Designing a minibinder against a Spirurina WH1 domain-containing protein

The target is a WH1 domain-containing protein from Spirurina.

Target sequence: MLNASENEILYSLLGHDCISLAAGVVQLLRADPHNARVWTRAHVGVVSLVKDYPKRSYFLRLYEIFKNKFVWEQMLYKNFRVSSTATCPNLLTFEGDECMYGLNFSDREEAINFKAHLDKRFEQEQKTGRCN

Starting binder sequence: SADYAANVKPGSPEARLQLRAMDGVVREAAESRPPGEPLSEPYREFRRLLQETDDVAAAKRFLDANRNDPQLRRLESQLFN

A model of the two together, with the target as the first chain:
Amino acid sequence: MLNASENEILYSLLGHDCISLAAGVVQLLRADPHNARVWTRAHVGVVSLVKDYPKRSYFLRLYEIFKNKFVWEQMLYKNFRVSSTATCPNLLTFEGDECMYGLNFSDREEAINFKAHLDKRFEQEQKTGRCN
Amino acid sequence: SADYAANVKPGSPEARLQLRAMDGVVREAAESRPPGEPLSEPYREFRRLLQETDDVAAAKRFLDANRNDPQLRRLESQLFN
């Protein structure tokens, strides 16, 4: 779990028009375009599930908080979901804009909480999207 | 990159965060192996190192010194580009 100092830095980087719903320390993994069985590390940092009010969208955003840098994002498109397995609950995988990505959480409780927020958003989307 | 790891000051908040992230990857790989399959001695020592060190470069040097170990070699692409 992030400590109070780490959360303060994260909130500073989010900006006042965005809300963090969940966060955790991750390695962001990218599927190799030539061999989908191989992960490569794209970044290490703090990922946040962000509600962005100006853009009226949810994002996964990754920050190098001790360098005050925003380094990567993924918009949550319609029906966005992450996958995990019982044997690897800390690894959340999804189809991103460029390739398959993985969020490899350092802490199991962070991973469970992060996934719970994503699942809750998906369920809420299904209830309010009247058959699209 | 290798240069990125070498530039992280030992004991800094960034070093601690990166070591915390690596420990997560190593733990997940150990838990995903076949039940009852033992971890190699270098693998167990690497786990101990990640929990005890404050220096990312030390972790990288350990991996380089133990490239003969199949379990550690498979982790390298996930821990360093």

All structures and binding outcomes here are computational predictions, and none has been measured.

Round 1 makes the mutation A21Q in the starting design, which serves as the current lead. A21 sits in the binder's helix 2 and lightly brushes target V25, V26, V44 and S106. What A21Q does, basically, is cut predicted binding sharply, and it is dropped. The variant has no reliable placement on the target. Alanine lies close to both strand and loop residues here, so glutamine probably needs more room than the site offers.

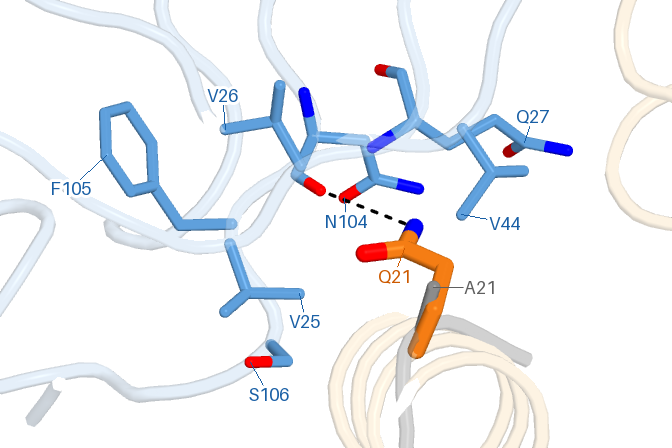
A21Q near target V25, V26, V44 and S106, with the old side chain in gray, the new one in orange and target residues in blue. These views use one predicted model apiece and draw its polar contacts as dashes; the text goes by what most predictions agree on, which may be fewer bonds.

Round 2 tries S77Q in helix 5, where the serine grazes target W39, T40 and R41. With S77Q, the binder likely ranks below the current lead, which stays. The model cannot settle on a bound arrangement, and the serine's faint contacts do not explain why.

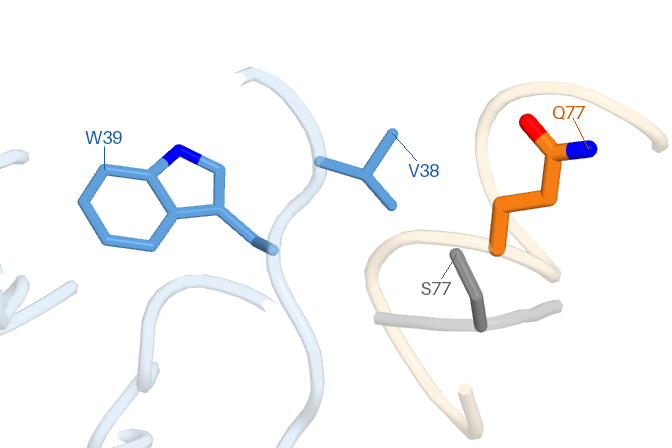
S77Q beside target V38 and W39.

Round 3 combines P13S/A21S/N81A. P13 in helix 2 rests against target F66, A21 skims the patch around target V25, and the terminal N81 just reaches target R41. The variant shows a large predicted loss of affinity and is set aside. Its docking is uncertain. Losing the proline ring against an aromatic side chain could matter, as could a hydroxyl beside the target's valines, but the three effects cannot be separated.

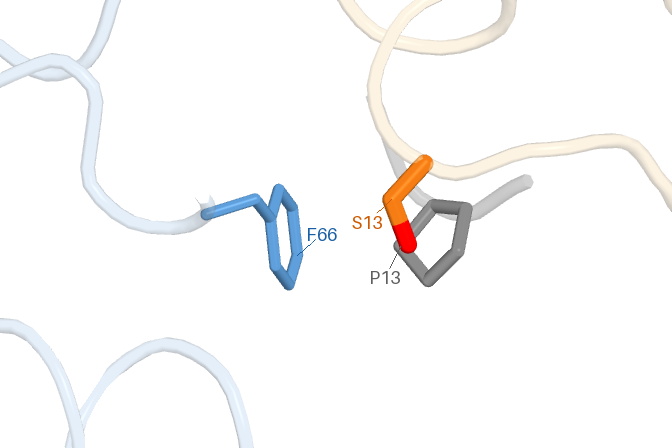
P13S near target F66, with the variant laid onto the earlier design's pose.

Round 4 tests R27T in helix 2, where the arginine hydrogen-bonds to the backbone of target S106. R27T has essentially no predicted effect on binding, and the current lead is unchanged. Threonine makes no lasting contact, while binder Q78 gains a hydrogen bond to target N104 and binder N81 settles against target T40. The arginine's bond seems dispensable, or is offset by these gains.

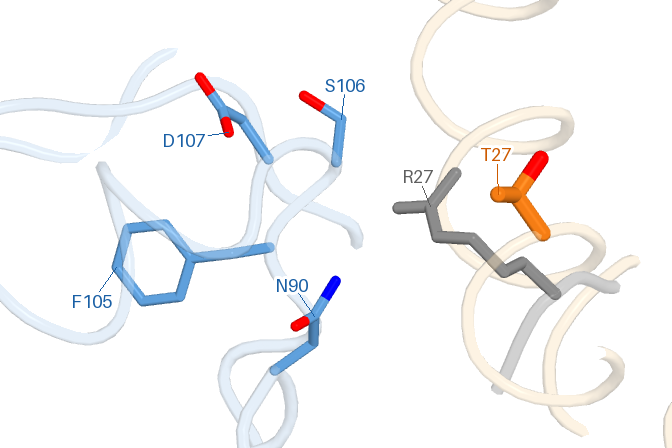
R27T near target N90, F105, S106 and D107.

Round 5 brings L17I/Q18K/R20A to helix 2. L17 lies against target V25 and F66, Q18 grazes target V44, and R20 forms a salt bridge with target E6. With these in place, the binder is predicted to underperform the current lead badly, so none is kept. No dependable complex emerges. The set removes a charge pair and puts a beta-branched residue into a hydrophobic contact, and either could be costly.

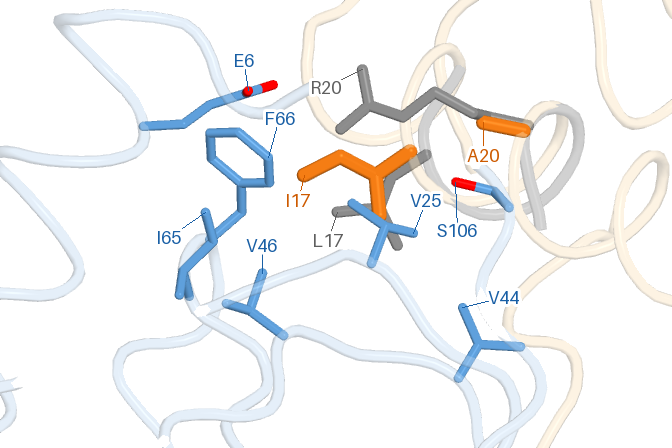
L17I and R20A near target E6, V25, I65 and F66.

Round 6 makes R20S alone, replacing the arginine that pairs with target E6. What this does, basically, is weaken predicted binding greatly, and R20 stays. The binder no longer docks convincingly. Position 20 therefore matters in its own right, probably because this acidic spot favors a long, positively charged side chain. That may also account for much of the loss in round 5.

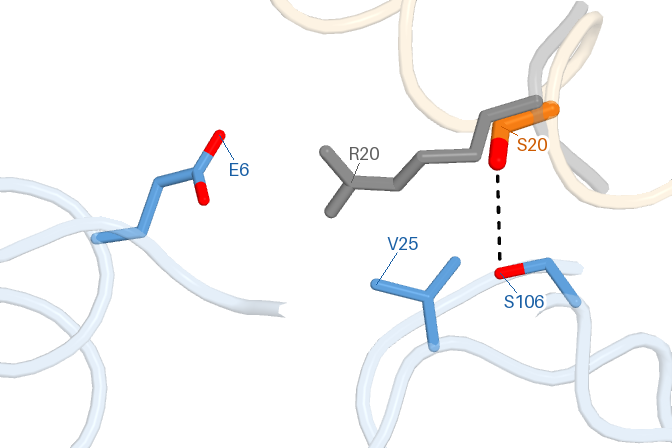
R20S near target E6, V25 and S106.

Round 7 tries Q18E/A21E/L79I. Q18 and A21 both lie lightly against target V44, and L79 in helix 5 makes a backbone hydrogen bond to target R41. The binder likely ranks far below the current lead, and the set is discarded. The model gives no trustworthy pose. Glutamate at 21 would add bulk and charge beside nonpolar residues, which fits round 1, though the other mutations may contribute.

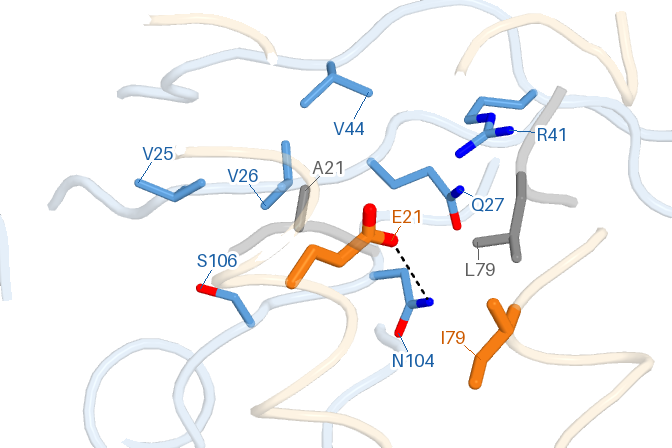
A21E and L79I near target V25, V26, R41, V44 and S106.

Round 8 tests F80L in the binder's tail, where the phenylalanine only just reaches target R41. The result is a predicted loss of affinity, so F80 is retained. Leucine finds no steady partner, and the neighboring L79 loses its backbone hydrogen bond to target R41. The ring may help hold the end of helix 5 in position despite making little contact itself.

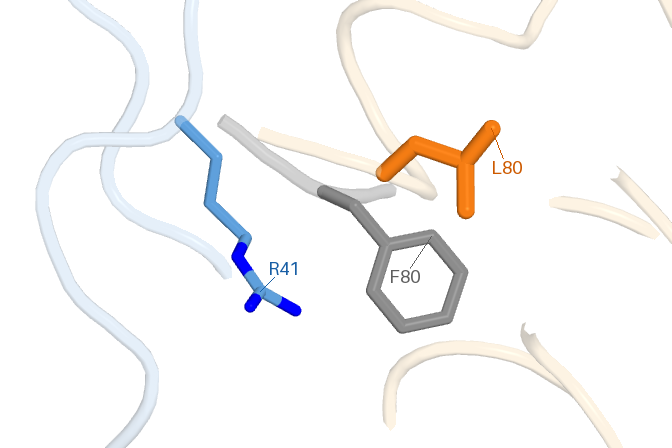
F80L beside target R41.

Round 9 makes V25F in the binder's helix 2, where the valine leans on target Q27. The mutation is predicted to be strongly favorable, and the variant becomes the current lead. Phenylalanine spreads across target V26, Q27, N104, F105 and S106. The pose shifts, so that binder D3 now lies against target H43 and hydrogen-bonds to its side chain and backbone, while binder L79 gives up its bond to target R41. The broad, flat ring probably covers strand surface that valine is too short to reach.

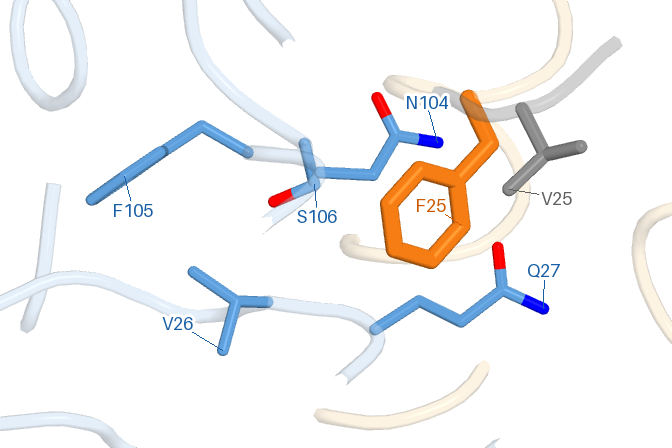
V25F against target V26, Q27, N104, F105 and S106.

Round 10 tries E76A in helix 5, at a glutamate with no consistent target contact. With E76A in place, the binder is predicted to match the current lead, and the mutation is not adopted in this round. Alanine also stays clear of the target. Binder D3 loses its hydrogen bonds to target H43 at no evident cost, which suggests they contribute little.

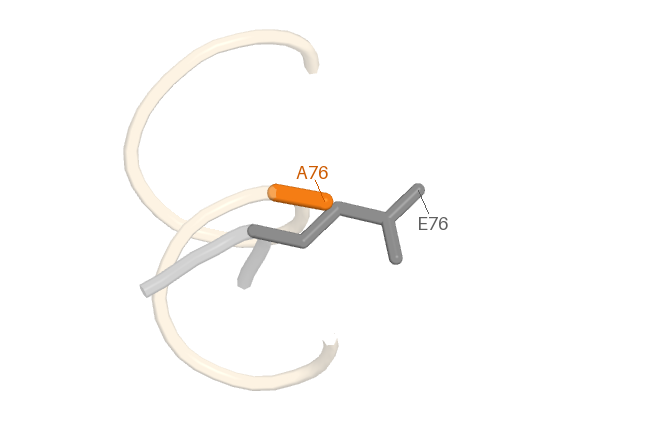
E76A, with no target residue close enough to be drawn.

Round 11 combines D3Y/E14L/E28Y. D3 in helix 1 lies along target A42, H43 and V44, bonding to H43 but sitting near the like charge of target E64. In helix 2, E14 rests on target F66 and pairs with target K67, while E28 hydrogen-bonds to target N90 and pairs with target R108. What the set does, basically, is reduce predicted binding severely, and it is dropped. In a shifted pose, Y3 grazes target F66 and K67, L14 grazes target I9 and I65, and Y28 meets target N104. Binder F25 slips off target N104 and F105, and binder E31 loses its salt bridge to target R108. The lost charge pairs may have kept helix 2 in register.

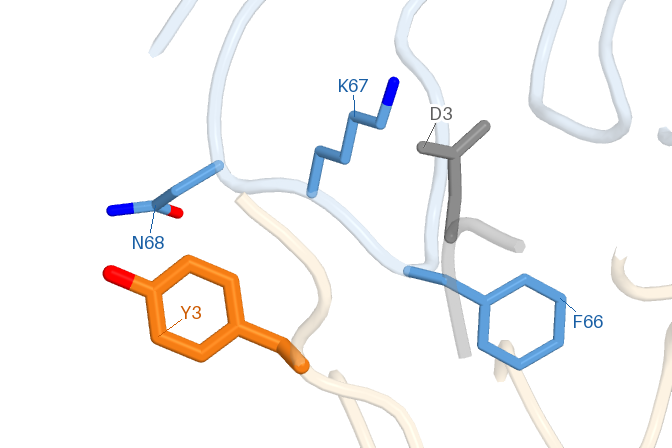
D3Y near target F66, K67 and N68, with the old binder laid onto the new pose.

Round 12 tests E14R/F25G/E28M. The two glutamates pair with target K67 and R108, and F25 covers the patch around target F105. The binder likely ranks far below the current lead, which stands. Its position on the target is unresolved. Glycine removes the ring and tends to loosen a helix, and arginine would face the like charge of target K67, so there are several plausible causes.

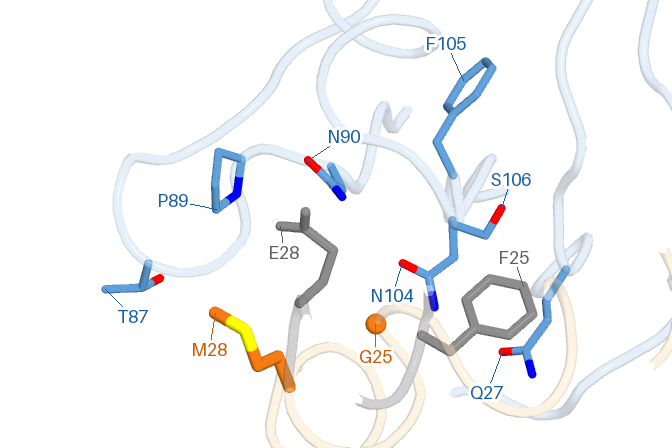
F25G and E28M near target Q27, N90, N104, F105 and S106.

Round 13 makes P13K/R20Y/F25Y, changing the residues that meet target F66, E6 and the F105 patch, respectively. Predicted affinity falls steeply, and the variant is not kept. No credible bound arrangement is found. Losing the basic residue at 20 could be enough, given round 6, so this says little about tyrosine at 25.

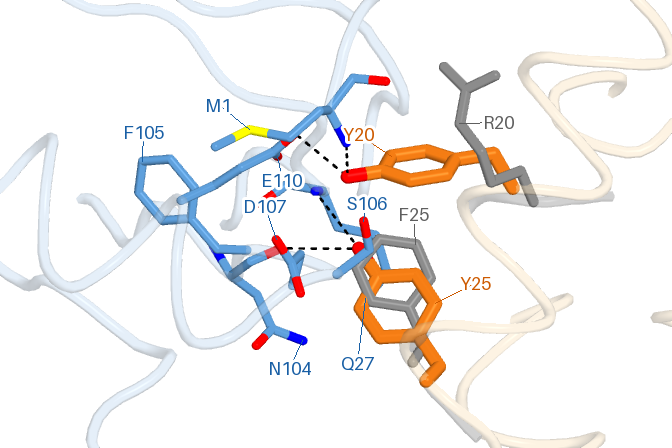
F25Y and R20Y near target M1, Q27, N104, F105 and S106.

Round 14 tries D3E, lengthening the aspartate that lies along target A42 to V44 and bonds to H43. The predicted effect on binding is neutral, and D3 stays. Glutamate holds no regular contact, and binder E31 loses its salt bridge to target R108. Neither interaction appears essential.

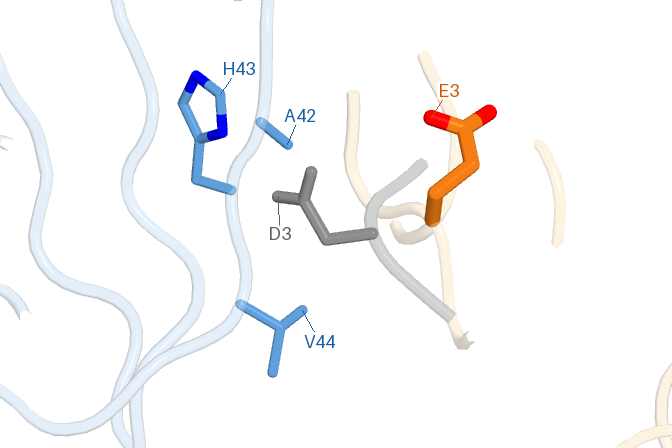
D3E near target A42, H43 and V44.

Round 15 combines F25L/E31R/S32F in helix 2. F25 covers the F105 patch of the target, E31 pairs with target R108, and S32 hydrogen-bonds to the backbone of target T87. With these in place, the binder is expected to underperform the current lead by a wide margin, and all are dropped. L25 reaches only target N104 and S106, R31 sits near the like charge of target R108, and F32 rests on target P89. Binder D3 also leaves target H43. Reduced coverage and charge repulsion probably both contribute.

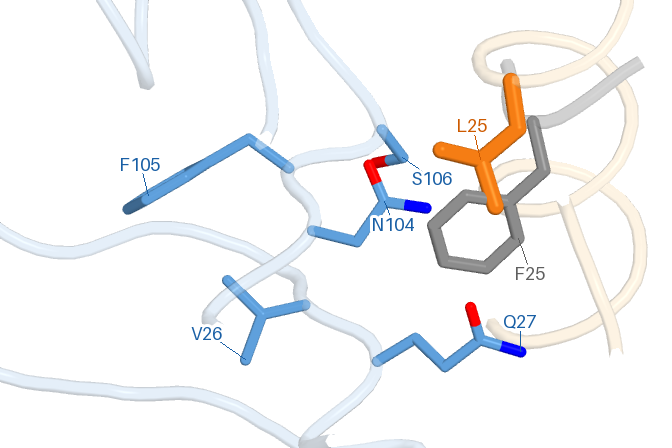
F25L near target V26, Q27, N104, F105 and S106.

Round 16 tests E28S/E76A/S77P. E28 lies against target N90, hydrogen-bonds to it and pairs with target R108, while E76 and S77 have no steady contact in this pose. What the set does, basically, is boost predicted binding, and it is carried forward as the current lead. S28 keeps the bond to target N90 without the salt bridge, and A76 and P77 stay off the target. Binder F25 trades target N104 for V44, binder Q78 gains target A42, and binder D3 loses its bond to the backbone of target H43. E76A was neutral alone, so the smaller residue at 28 or a proline reshaping helix 5 may let the binder seat better, but neither is isolated.

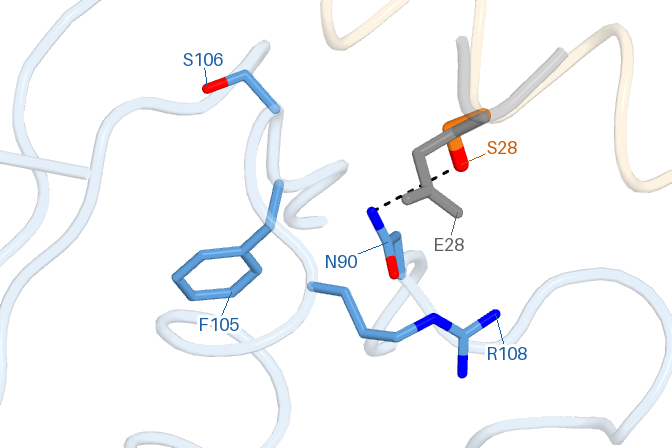
E28S near target N90, F105, S106 and R108.

Round 17 makes S1T/D3N/A21H. S1 brushes target A42, D3 brushes target A42 and H43, and A21 sits lightly by target V25 and S106. The binder likely ranks far below the current lead, so the set is left behind. The complex cannot be modelled with confidence. Crowding by histidine at 21 would fit round 1, although the N-terminal mutations cannot be excluded.

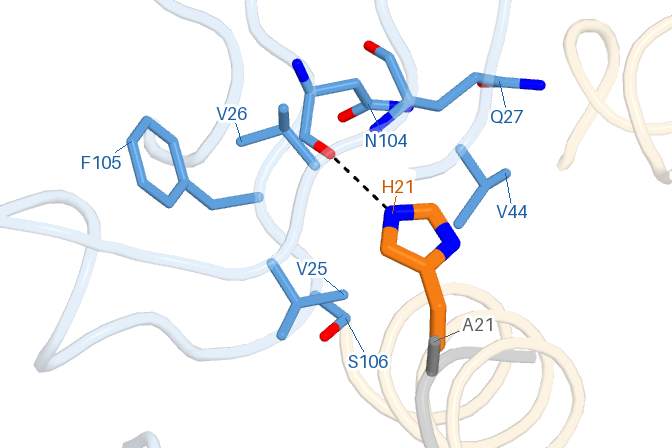
A21H near target V25, V26, V44 and S106.

Round 18 tries R20K/R74K/Q78F. R20 pairs with target E6, R74 in helix 5 has no regular partner, and Q78 lies against target L29 and A42. The variant brings a predicted gain in affinity and becomes the current lead. K20 hydrogen-bonds to the backbone of target M1 in place of the salt bridge, and K74 stays off the target. F78 rests on target L29 and A42 and adds a backbone hydrogen bond to target Q27. Binder A21 and F25 close onto target V25 and binder N81 onto target H43, while binder Y4 leaves target V44 and binder S28 loses its bond to target N90. A ring plausibly suits the nonpolar L29 and A42 better than an amide does, though the credit belongs to the whole set.

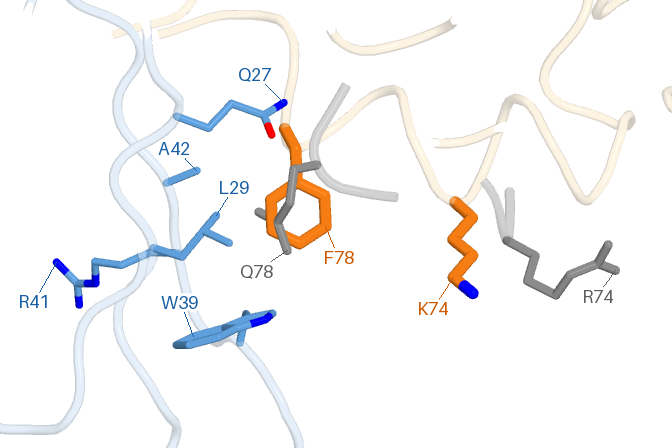
Q78F and R74K near target Q27, L29, W39, R41 and A42.

The best design overall is the round 18 variant, which carries R20K/V25F/E28S/R74K/E76A/S77P/Q78F. It has a confidently modelled interface and is predicted to bind far better than the start.

Final binder sequence: SADYAANVKPGSPEARLQLKAMDGFVRSAAESRPPGEPLSEPYREFRRLLQETDDVAAAKRFLDANRNDPQLRKLAPFLFN

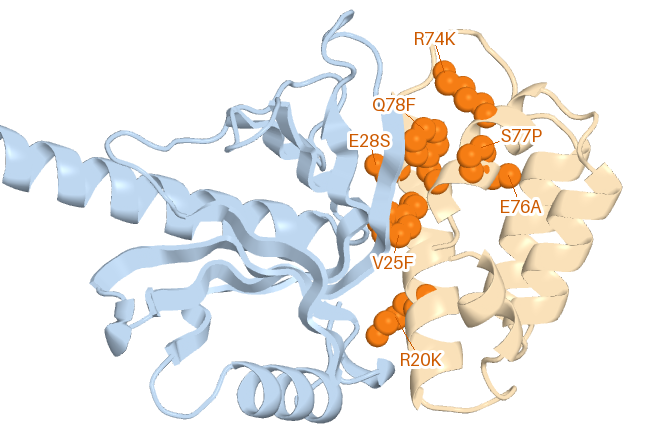
The final complex, with the target in pale blue, the binder in pale orange and side chains that differ from the start as orange spheres.

The predictions favor a binder that lays helix 2 across the target's strands, with phenylalanine at 25 covering target V25, V26, Q27, V44, F105 and S106. This is the only gain traced to a single mutation. Nearby, they favor alanine at 21 and a long, basic residue at 20, facing target E6 or M1. Binder P13, E14 and L17 gather around target F66, with E14 also pairing with target K67, and binder S32 bonds to the backbone of target T87. These four are worth keeping, although they were only changed in combinations. At the binder's C-terminal end, the favored arrangement has F78 on target L29 and A42, N81 against target H43 and V44, and F80 retained.

The predictions argue against enlarging residue 21, removing the positive charge at 20 and placing glutamine at 77. With less certainty, they also argue against shrinking the ring at 25 and setting basic residues opposite target K67 or R108. Positions 3, 27 and 76 tolerate the single mutations tried there, and their side chains appear to contribute little to predicted binding.